# Tuning an antibody against a BON domain-containing protein

The antibody Fv studied here covers several β-strands, a helix and nearby loops on its target, a BON domain-containing protein from Anaerolineae. All structures and effects on binding are computed rather than measured.

Target sequence: METNEYPNVYQIHIKGHLDEHRMRWFEGFTVLQHQNGETIISGEMDQAALHGVLNRIRDLGMVIISVKCLVIKGKSNTNGDSLGEPYE

Starting antibody: VH: EVQLQQSGAELVRPGASVKLSCTASGFTFEYSPIHWVKQRPEQGLEWIGRITRYKGETRYAPKFQDKATITADTSSNTAYLQLSSLTSEDTAVYYCTRLVSTIYGLEWYWGQGTTLTVSS VL: DIQMTQTTSSLSASLGDRVTISCRASQDTYKFLNWYQQKPDGTVKLLIYYASYLASGVPSRFSGSGSGTDYSLTISNLEQEDIATYFCQQSLSSPWTFGGGTKVEIK

Structure prediction before any mutation:
């Protein structure tokens, strides 16, 4: 069954950079490695995908700085169906 | 070197269907989706949709949901765009694209484009 | 859907000029905004991603800036090879959407 909405977009900010081997753990997502030594992992994720990404970060032993659900048109049907503002 | 090689130009009549192809070469992008983009001079660039390689999940822009079918063959690293019930509005150049994150940054690969002409 | 607007459809400039191209999104794209160059022969290449990151192999005379709904691409020293059409594109969410393009010509 096709839904009328795309998955939410999450942005996960972590300390450190990934080497080439660890980059493969996040294929399919956008991985931006900032000059300040931090990494941003982002993309469309349903809850299963989000938890999968978080588990991979945990398995790598990397520190999570923030997890945000970015607001997009149509993804927040009501405030009652979500936790409200994106987490940090 | 990574390349996206698209099938050759097509000249077809209204009402027919056509299937365009896009083959990746170089190292594998097993988890990177393949996207299709339509370009007409006065309409600019329009995203048609994308397919994930291993799950085969597709996503379409609403205006293309009844026009386009995206499929893939993972064994040949090839994605396909099928367009049905062709009209003159389907005359365009069609690009396939793929985004890969590397330790050096984002790399966006575009195919060379396939020209489709629908003429009565 | 997120609409992307480039109000300038074409511009003419001299070699060596500083050229700025604007792009507006209908809602915050959180810097998930790319700039592409399309040469007259149809080839397309990424210039800027995440609003301001320079793509691999792109000359440093190209730069991007902006946040929220307003973004720009700047060519600091226009060269003959920069004759092309420039598109912004939001990569925040499906469906991906593109600006209408800005064609840059040399006087």
């Amino acid at each position: 069954m096709e839904t009328n909405e795309y998955p939410n977009v999450y942005q996960i900010h972590i300390k450190g950079h990934l080497d080439e081997h660890r980059m493969r753990w996040f294929e399919g997502f956008t991985v931006l490695q900032h000059q300040n030594g931090e990494t941003i992992i982002s993309g469309e994720m349903d809850q299963a995908a989000l938890h999968g990404v978080l588990n991979r970060i945990r398995d790598l032993g990397m520190v999570i700085i923030s997890v945000k659900c970015l607001v997009i048109k149509g993804k927040s049907n009501t405030n009652g169906d979500s936790l409200g503002e994106p987490y940090e | 070197e990574v390349q996206l090689q698209q099938s050759g130009a097509e000249l077809v009549r209204p009402g027919a269907s056509v299937k365009l192809s896009c083959t990746a070469s170089g190292f594998t992008f097993e988890y990177s989706p393949i996207h299709w983009v339509k370009q007409r001079p006065e309409q600019g660039l329009e995203w048609i949709g994308r397919i994930t390689r291993y799950k085969g999940e597709t996503r379409y822009a609403p205006k293309f949901q009844d026009k386009a079918t995206i499929t893939a063959d993972t064994s040949s690293n090839t994605a396909y765009l099928q367009l049905s019930s062709l009209t003159s509005e389907d005359t365009a150049v069609y690009y396939c694209t793929r985004l890969v994150s590397t330790i050096y940054g984002l790399e966006w690969y575009w195919g060379q484009g396939t020209t489709l002409t629908v003429s009565s | 859907d997120i609409q992307m607007t480039q109000t300038t459809s074409s511009l003419s400039a001299s070699l060596g000029d500083r050229v700025t191209i604007s792009c507006r999104a209908s809602q915050d794209t959180y810097k998930f905004l790319n700039w592409y160059q399309q040469k007259p022969d149809g080839t397309v290449k990424l210039l800027i991603y995440y609003a301001s990151y320079l793509a691999s192999g792109v000359p440093s005379r190209f730069s991007g800036s902006g946040s929220g709904t307003d973004y720009s691409l700047t060519i600091s020293n226009l060269e003959q090879e920069d004759i092309a059409t420039y598109f912004c594109q939001q990569s925040l969410s499906s469906p991906w959407t593109f600006g209408g393009g800005t064609k840059v010509e040399i006087k």

Numbering is sequential along each chain, not by antibody convention. The heavy-chain CDR3 loop reaches target Met23 and the backbone around Val31, while light-chain aromatic rings cover target Leu32, Ser42 and Leu70. Both chains meet target Tyr6 and Glu44. Each variant is compared with the parent, the best design so far, and only a predicted improvement is carried forward.

## 1. Heavy-chain p.Ser101Gln and p.Thr102Ser

Ser101 hydrogen-bonds to the backbone of target Phe29 and Val31 and rests against Val31, while Thr102 grazes target Met23. The modelled interface after these substitutions is about as stable as before. Gln101 keeps the bonds and Ser102 brushes target Glu20 and Met23, suggesting that a longer polar side chain fits at 101.

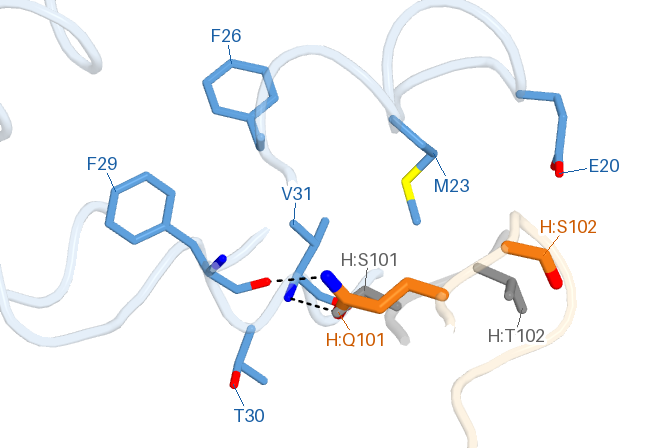
Heavy-chain p.Ser101Gln and p.Thr102Ser by target Met23, Phe29 and Val31, with old side chains gray, new ones orange and target residues blue. These views use one predicted model apiece and draw its polar contacts as dashes; the text goes by what most predictions agree on, which may be fewer bonds.

## 2. Heavy-chain p.Ser101Ile and light-chain p.Tyr30Met

Ser101 bonds to the target backbone, and Tyr30, in CDR1, lies against target Leu70. Predicted binding deteriorates sharply. The antibody cannot be placed reliably. Isoleucine's inability to form side-chain hydrogen bonds may matter, but so may the missing ring.

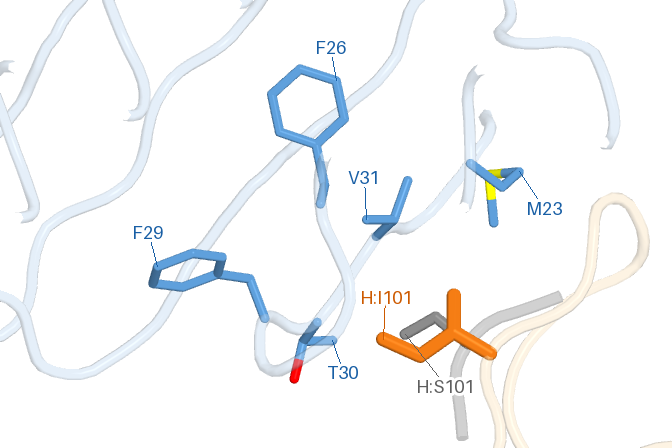
Heavy-chain p.Ser101Ile overlaid on the parent's pose, by target Phe29 and Val31.

## 3. Heavy-chain p.Pro33Asp

Pro33, in CDR1, has no consistent contact with the target. The variant shows a predicted gain in affinity and becomes the parent. Asp33 only skims target Gly28, and heavy-chain Leu106 leaves target Thr30, so the contacts do not explain the gain. Removing proline's constraint may let the loop settle differently.

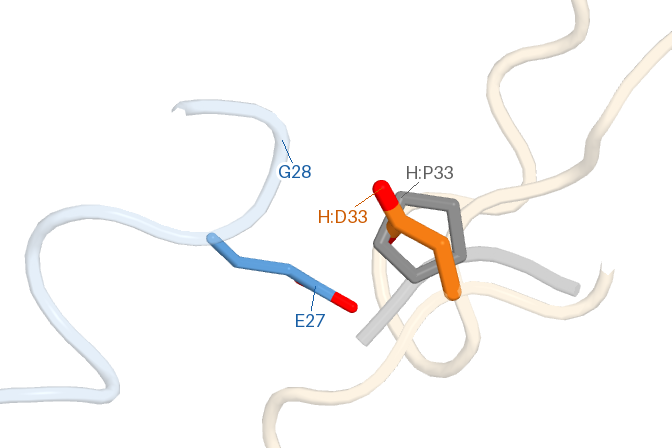
Heavy-chain p.Pro33Asp by target Glu27 and Gly28, with the old binder overlaid on the new pose.

## 4. Heavy-chain p.Ser32Gly and light-chain p.Tyr53Lys

Ser32, in CDR1, grazes target Glu27, and Tyr53, in CDR2, hydrogen-bonds to target His34. What follows is a predicted enhancement of binding, and both substitutions join the parent. Gly32 and Lys53 keep those contacts, and light-chain Tyr50 now also leans on target His34. That packing or glycine's flexibility may help, but neither substitution can be credited alone.

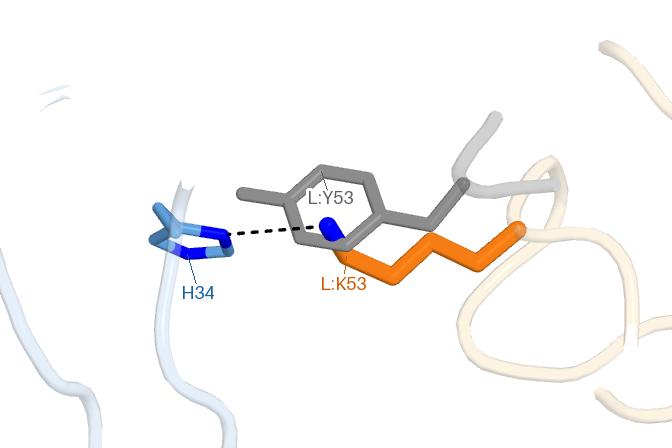
Light-chain p.Tyr53Lys beside target His34.

## 5. Light-chain p.Tyr30Lys and p.Tyr49Phe

Tyr30 covers target Leu70, and framework Tyr49 covers target Leu32. Computed affinity worsens greatly. No dependable pose emerges. A charged lysine may suit the leucine poorly, although the loss of the Tyr49 hydroxyl could also contribute.

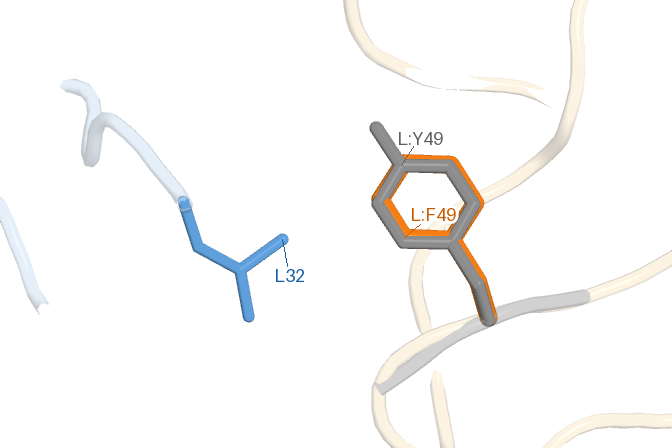
Light-chain p.Tyr49Phe overlaid on the parent's pose, by target Leu32.

## 6. Light-chain p.Tyr30Phe and p.Tyr49Ser

The same tyrosines, on target Leu70 and Leu32, now lose a hydroxyl and a ring respectively. The modelled interface is less stable. Phe30 still covers Leu70, but Ser49 makes no lasting contact. Light-chain Lys53 also loses target His34, and heavy-chain Ile103 loses target Met23. The missing ring at 49 is the likelier cause.

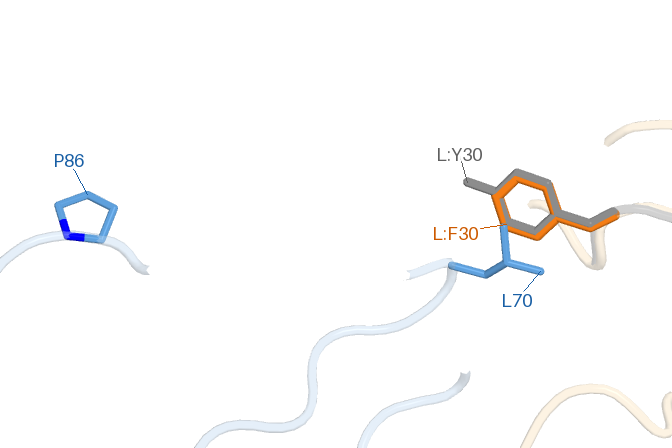
Light-chain p.Tyr30Phe beside target Leu70 and Pro86.

## 7. Heavy-chain p.Ser101Trp and light-chain p.Leu92Met

In this parent, Ser101 bonds to the backbone of target Val31, and Leu92, in CDR3, sits against target Leu70 and Val71. Binding is expected to deteriorate severely. The complex has no trustworthy pose. Tryptophan may be too bulky beside the strand, though methionine's share is unknown.

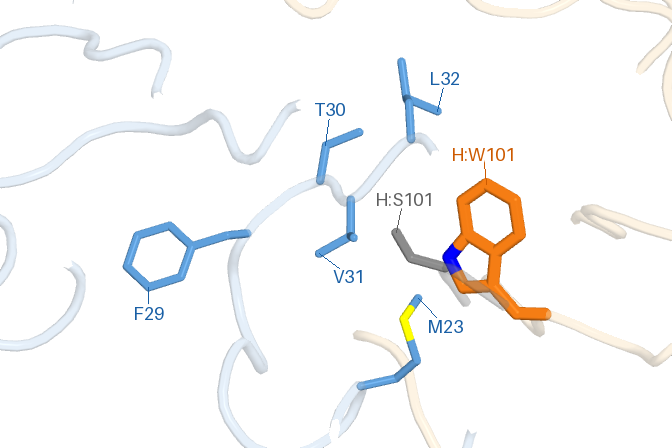
Heavy-chain p.Ser101Trp overlaid on the parent's pose, by target Met23 and Val31.

## 8. Heavy-chain p.Ser101Asn and light-chain p.Phe32Tyr

Ser101 holds target Val31, and Phe32, in CDR1, rests on target Ser42. The variant shows essentially no change in predicted affinity. Asn101 bonds to the backbone of target Phe29 and Val31, and Tyr32 bonds to target Gln11 and Ser42, while heavy-chain Ile103 loses target Met23. The added bonds may only repay that loss and the cost of displacing water.

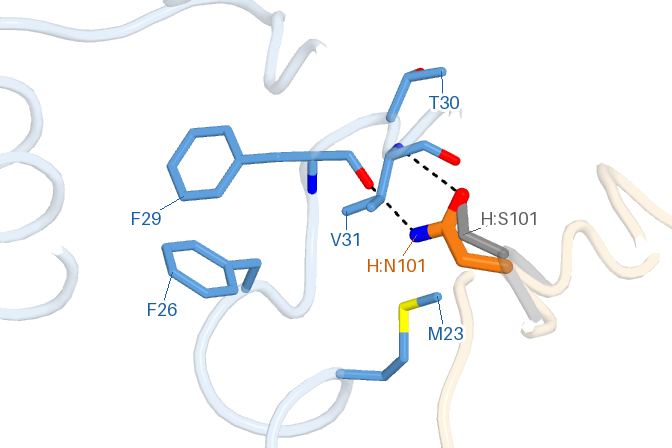
Heavy-chain p.Ser101Asn beside target Phe29, Thr30 and Val31.

## 9. Heavy-chain p.Ser101Ala

This substitution removes only the hydroxyl that bonds to the backbone of target Val31. What follows is a large predicted impairment of binding. No reliable pose remains. Since nothing else is substituted, that hydrogen bond is probably an anchor for the interface.

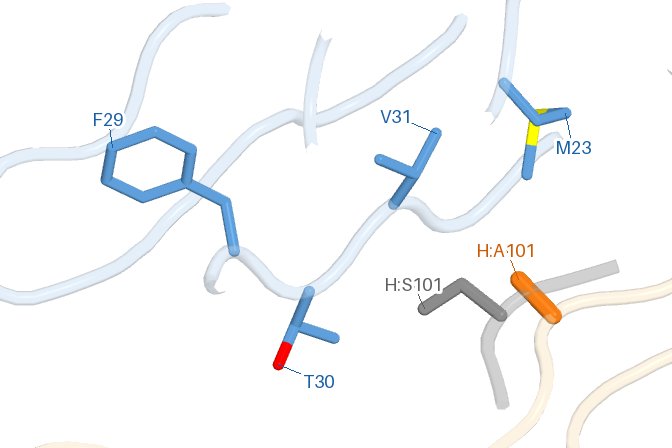
Heavy-chain p.Ser101Ala overlaid on the parent's pose, by target Phe29 and Val31.

## 10. Light-chain p.Tyr30Phe

Tyr30, against target Leu70, is now changed alone. Computed affinity is roughly maintained. Phe30 keeps the contact, so the hydroxyl appears dispensable. This points to p.Tyr49Ser as the source of the loss in variant 6.

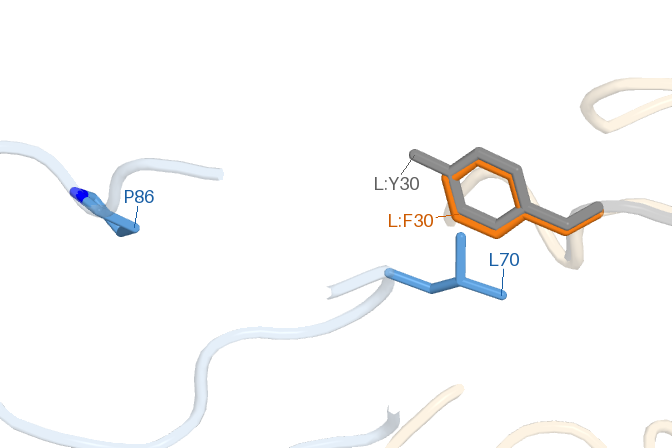
Light-chain p.Tyr30Phe with target Leu70 and Pro86.

## 11. Heavy-chain p.Glu30Asp and p.Ser101Asn

Glu30, in CDR1, forms a salt bridge with target Arg24, and Ser101 bonds to target Val31. The modelled interface is about as stable as before. The shorter Asp30 keeps the bridge, Asn101 repeats its backbone bonds, and heavy-chain Ile103 again loses target Met23. Both replacements seem to preserve the chemistry that matters.

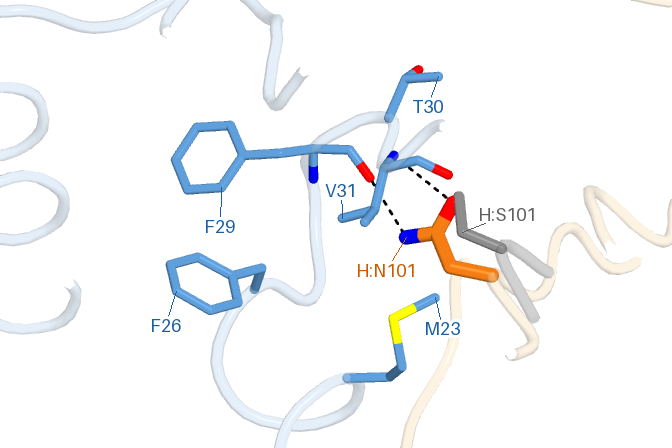
Heavy-chain p.Ser101Asn with target Met23, Phe29 and Val31.

## 12. Light-chain p.Tyr50Val and p.Ser94Tyr

Tyr50, in CDR2, spans target Leu32 and His34. Ser94, in CDR3, touches target Tyr6, bonding to Glu44 through its hydroxyl and to Glu44 and Lys73 through its backbone. Predicted binding deteriorates.

Val50 reaches only Leu32, and Tyr94 lies against Glu44, retaining only its backbone bond to that residue. Heavy-chain Arg59 and Tyr60 lose their hold on the target's Tyr6 loop, which new heavy-chain contacts at target Met23, Arg24 and Gly28 apparently cannot offset. Crowding at 94 or reduced coverage at 50 could be responsible.

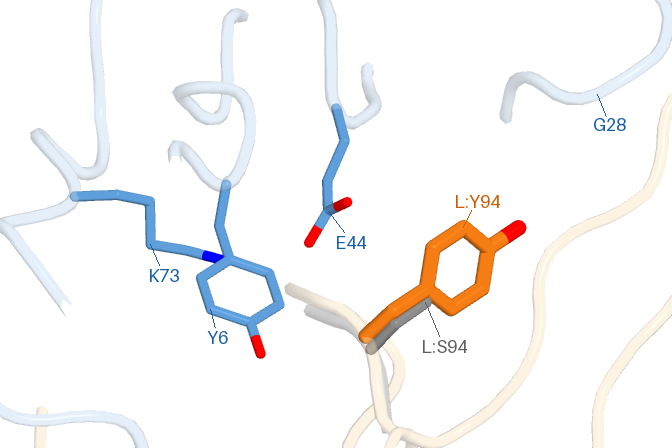
Light-chain p.Ser94Tyr beside target Tyr6, Glu44 and Lys73.

## 13. Heavy-chain p.Ser101Thr and light-chain p.Leu92Ile

Ser101 bonds to target Val31, and Leu92 covers target Leu70 and Val71. The variant shows a large loss in predicted affinity. Thr101 touches target Met23 and Val31 but makes no backbone bond despite its hydroxyl, and Ile92 meets target Val9 instead. Both new side chains branch close to the backbone, which may spoil the fit at either site.

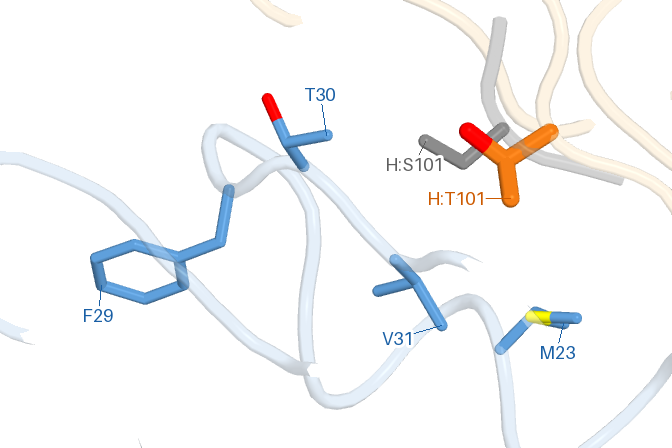
Heavy-chain p.Ser101Thr beside target Met23 and Val31.

## 14. Heavy-chain p.Tyr54Gly

Tyr54, in CDR2, lies against target Glu27 and bonds to it through its own backbone. The prediction is little net effect on binding. Gly54 hardly reaches Glu27, but heavy-chain Tyr31 now rests there and may compensate.

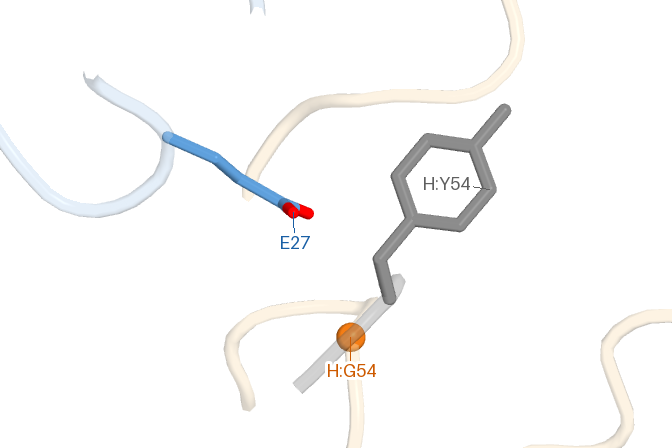
Heavy-chain p.Tyr54Gly beside target Glu27.

## 15. Light-chain p.Phe32Asp and p.Ser94Leu

Phe32 rests on target Ser42, and Ser94 engages target Tyr6, Glu44 and Lys73. Computed affinity worsens drastically. The pose is too uncertain to read contacts from. Burying a charge at 32 or swapping a small hydrogen-bond donor for leucine at 94 could each be costly.

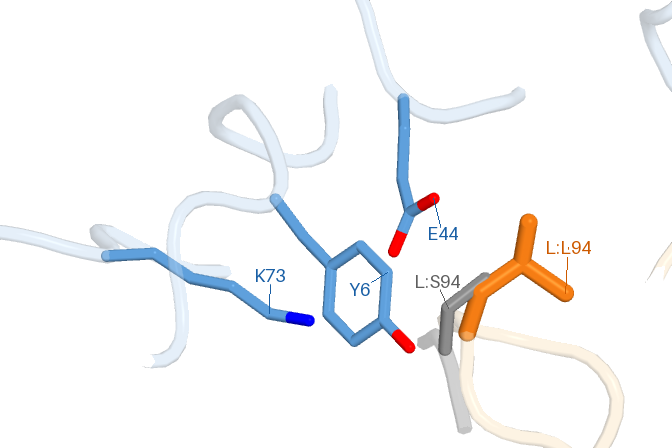
Light-chain p.Ser94Leu overlaid on the parent's pose, by target Tyr6, Glu44 and Lys73.

## 16. Heavy-chain p.Arg59Thr and p.Ile103Val

Arg59, in CDR2, lies along target Tyr6 and Pro7 and forms a salt bridge with Glu44. Ile103, in CDR3, meets target Asp19, Glu20 and Met23. The modelled interface stays about as stable. Thr59 keeps only Tyr6, Val103 preserves its predecessor's contacts, and heavy-chain Tyr31 gains target Glu27. The salt bridge therefore seems expendable.

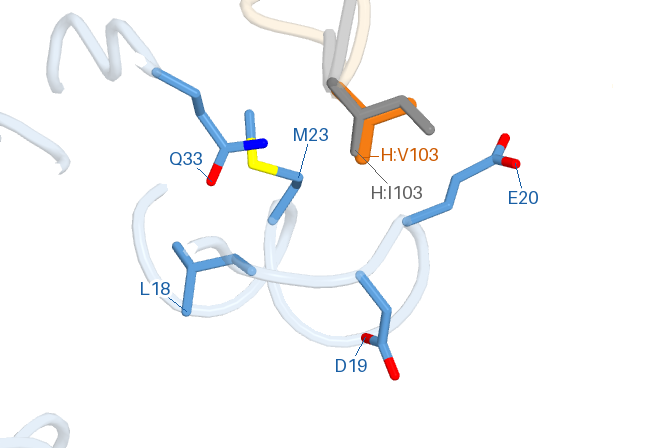
Heavy-chain p.Ile103Val beside target Asp19, Glu20 and Met23.

## 17. Light-chain p.Tyr30Trp and p.Tyr50Asp

Tyr30 covers target Leu70, and Tyr50 covers target Leu32 and His34. Predicted binding deteriorates steeply. Trp30 adds contact with target Pro86 and a bond to the Val71 backbone, but Asp50 scarcely reaches Leu32. The antibody shifts, and heavy-chain Arg59 and Tyr60 release the target's Tyr6 loop. A carboxylate probably suits Leu32 poorly, though the larger ring could also drive the shift.

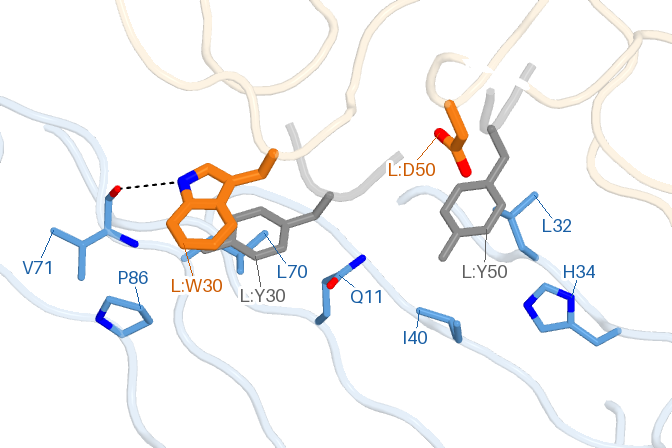
Light-chain p.Tyr30Trp and p.Tyr50Asp by target Leu32, His34, Leu70 and Val71.

## What the predictions favor

The best design is variant 4, which carries heavy-chain p.Ser32Gly and p.Pro33Asp with light-chain p.Tyr53Lys. It is predicted to bind far better than the starting antibody, with a confidently modelled interface.

Final sequence: VH: EVQLQQSGAELVRPGASVKLSCTASGFTFEYGDIHWVKQRPEQGLEWIGRITRYKGETRYAPKFQDKATITADTSSNTAYLQLSSLTSEDTAVYYCTRLVSTIYGLEWYWGQGTTLTVSS VL: DIQMTQTTSSLSASLGDRVTISCRASQDTYKFLNWYQQKPDGTVKLLIYYASKLASGVPSRFSGSGSGTDYSLTISNLEQEDIATYFCQQSLSSPWTFGGGTKVEIK

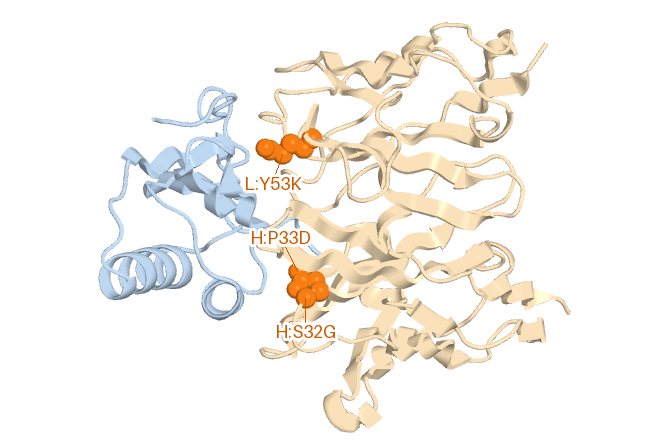
The final complex, with the target pale blue, the binder pale orange and side chains that differ from the start as orange spheres.

Most clearly, the predictions favor a polar side chain at heavy-chain 101 that bonds to the backbone of target Val31. Serine, asparagine and glutamine all manage this. Alanine should be avoided, while isoleucine, tryptophan and threonine are suspect, having been tried only alongside other substitutions.

On the light chain, they favor aromatic rings at 49 and 50 over target Leu32, at 30 over Leu70 and at 32 over Ser42. They also favor keeping light-chain Leu92 by target Leu70 and Val71, and the small, polar Ser94 by target Tyr6 and Glu44. Paired substitutions argue against small or charged replacements for those rings, and against bulk at 94.

Heavy-chain 30 accepts either acidic residue opposite target Arg24, heavy-chain 103 accepts isoleucine or valine, and heavy-chain 54 and 59 tolerate smaller residues. The predicted gains come from heavy-chain Asp33 and from heavy-chain Gly32 together with light-chain Lys53, all positions with little direct contact. Extra contacts alone do not ensure better predicted binding.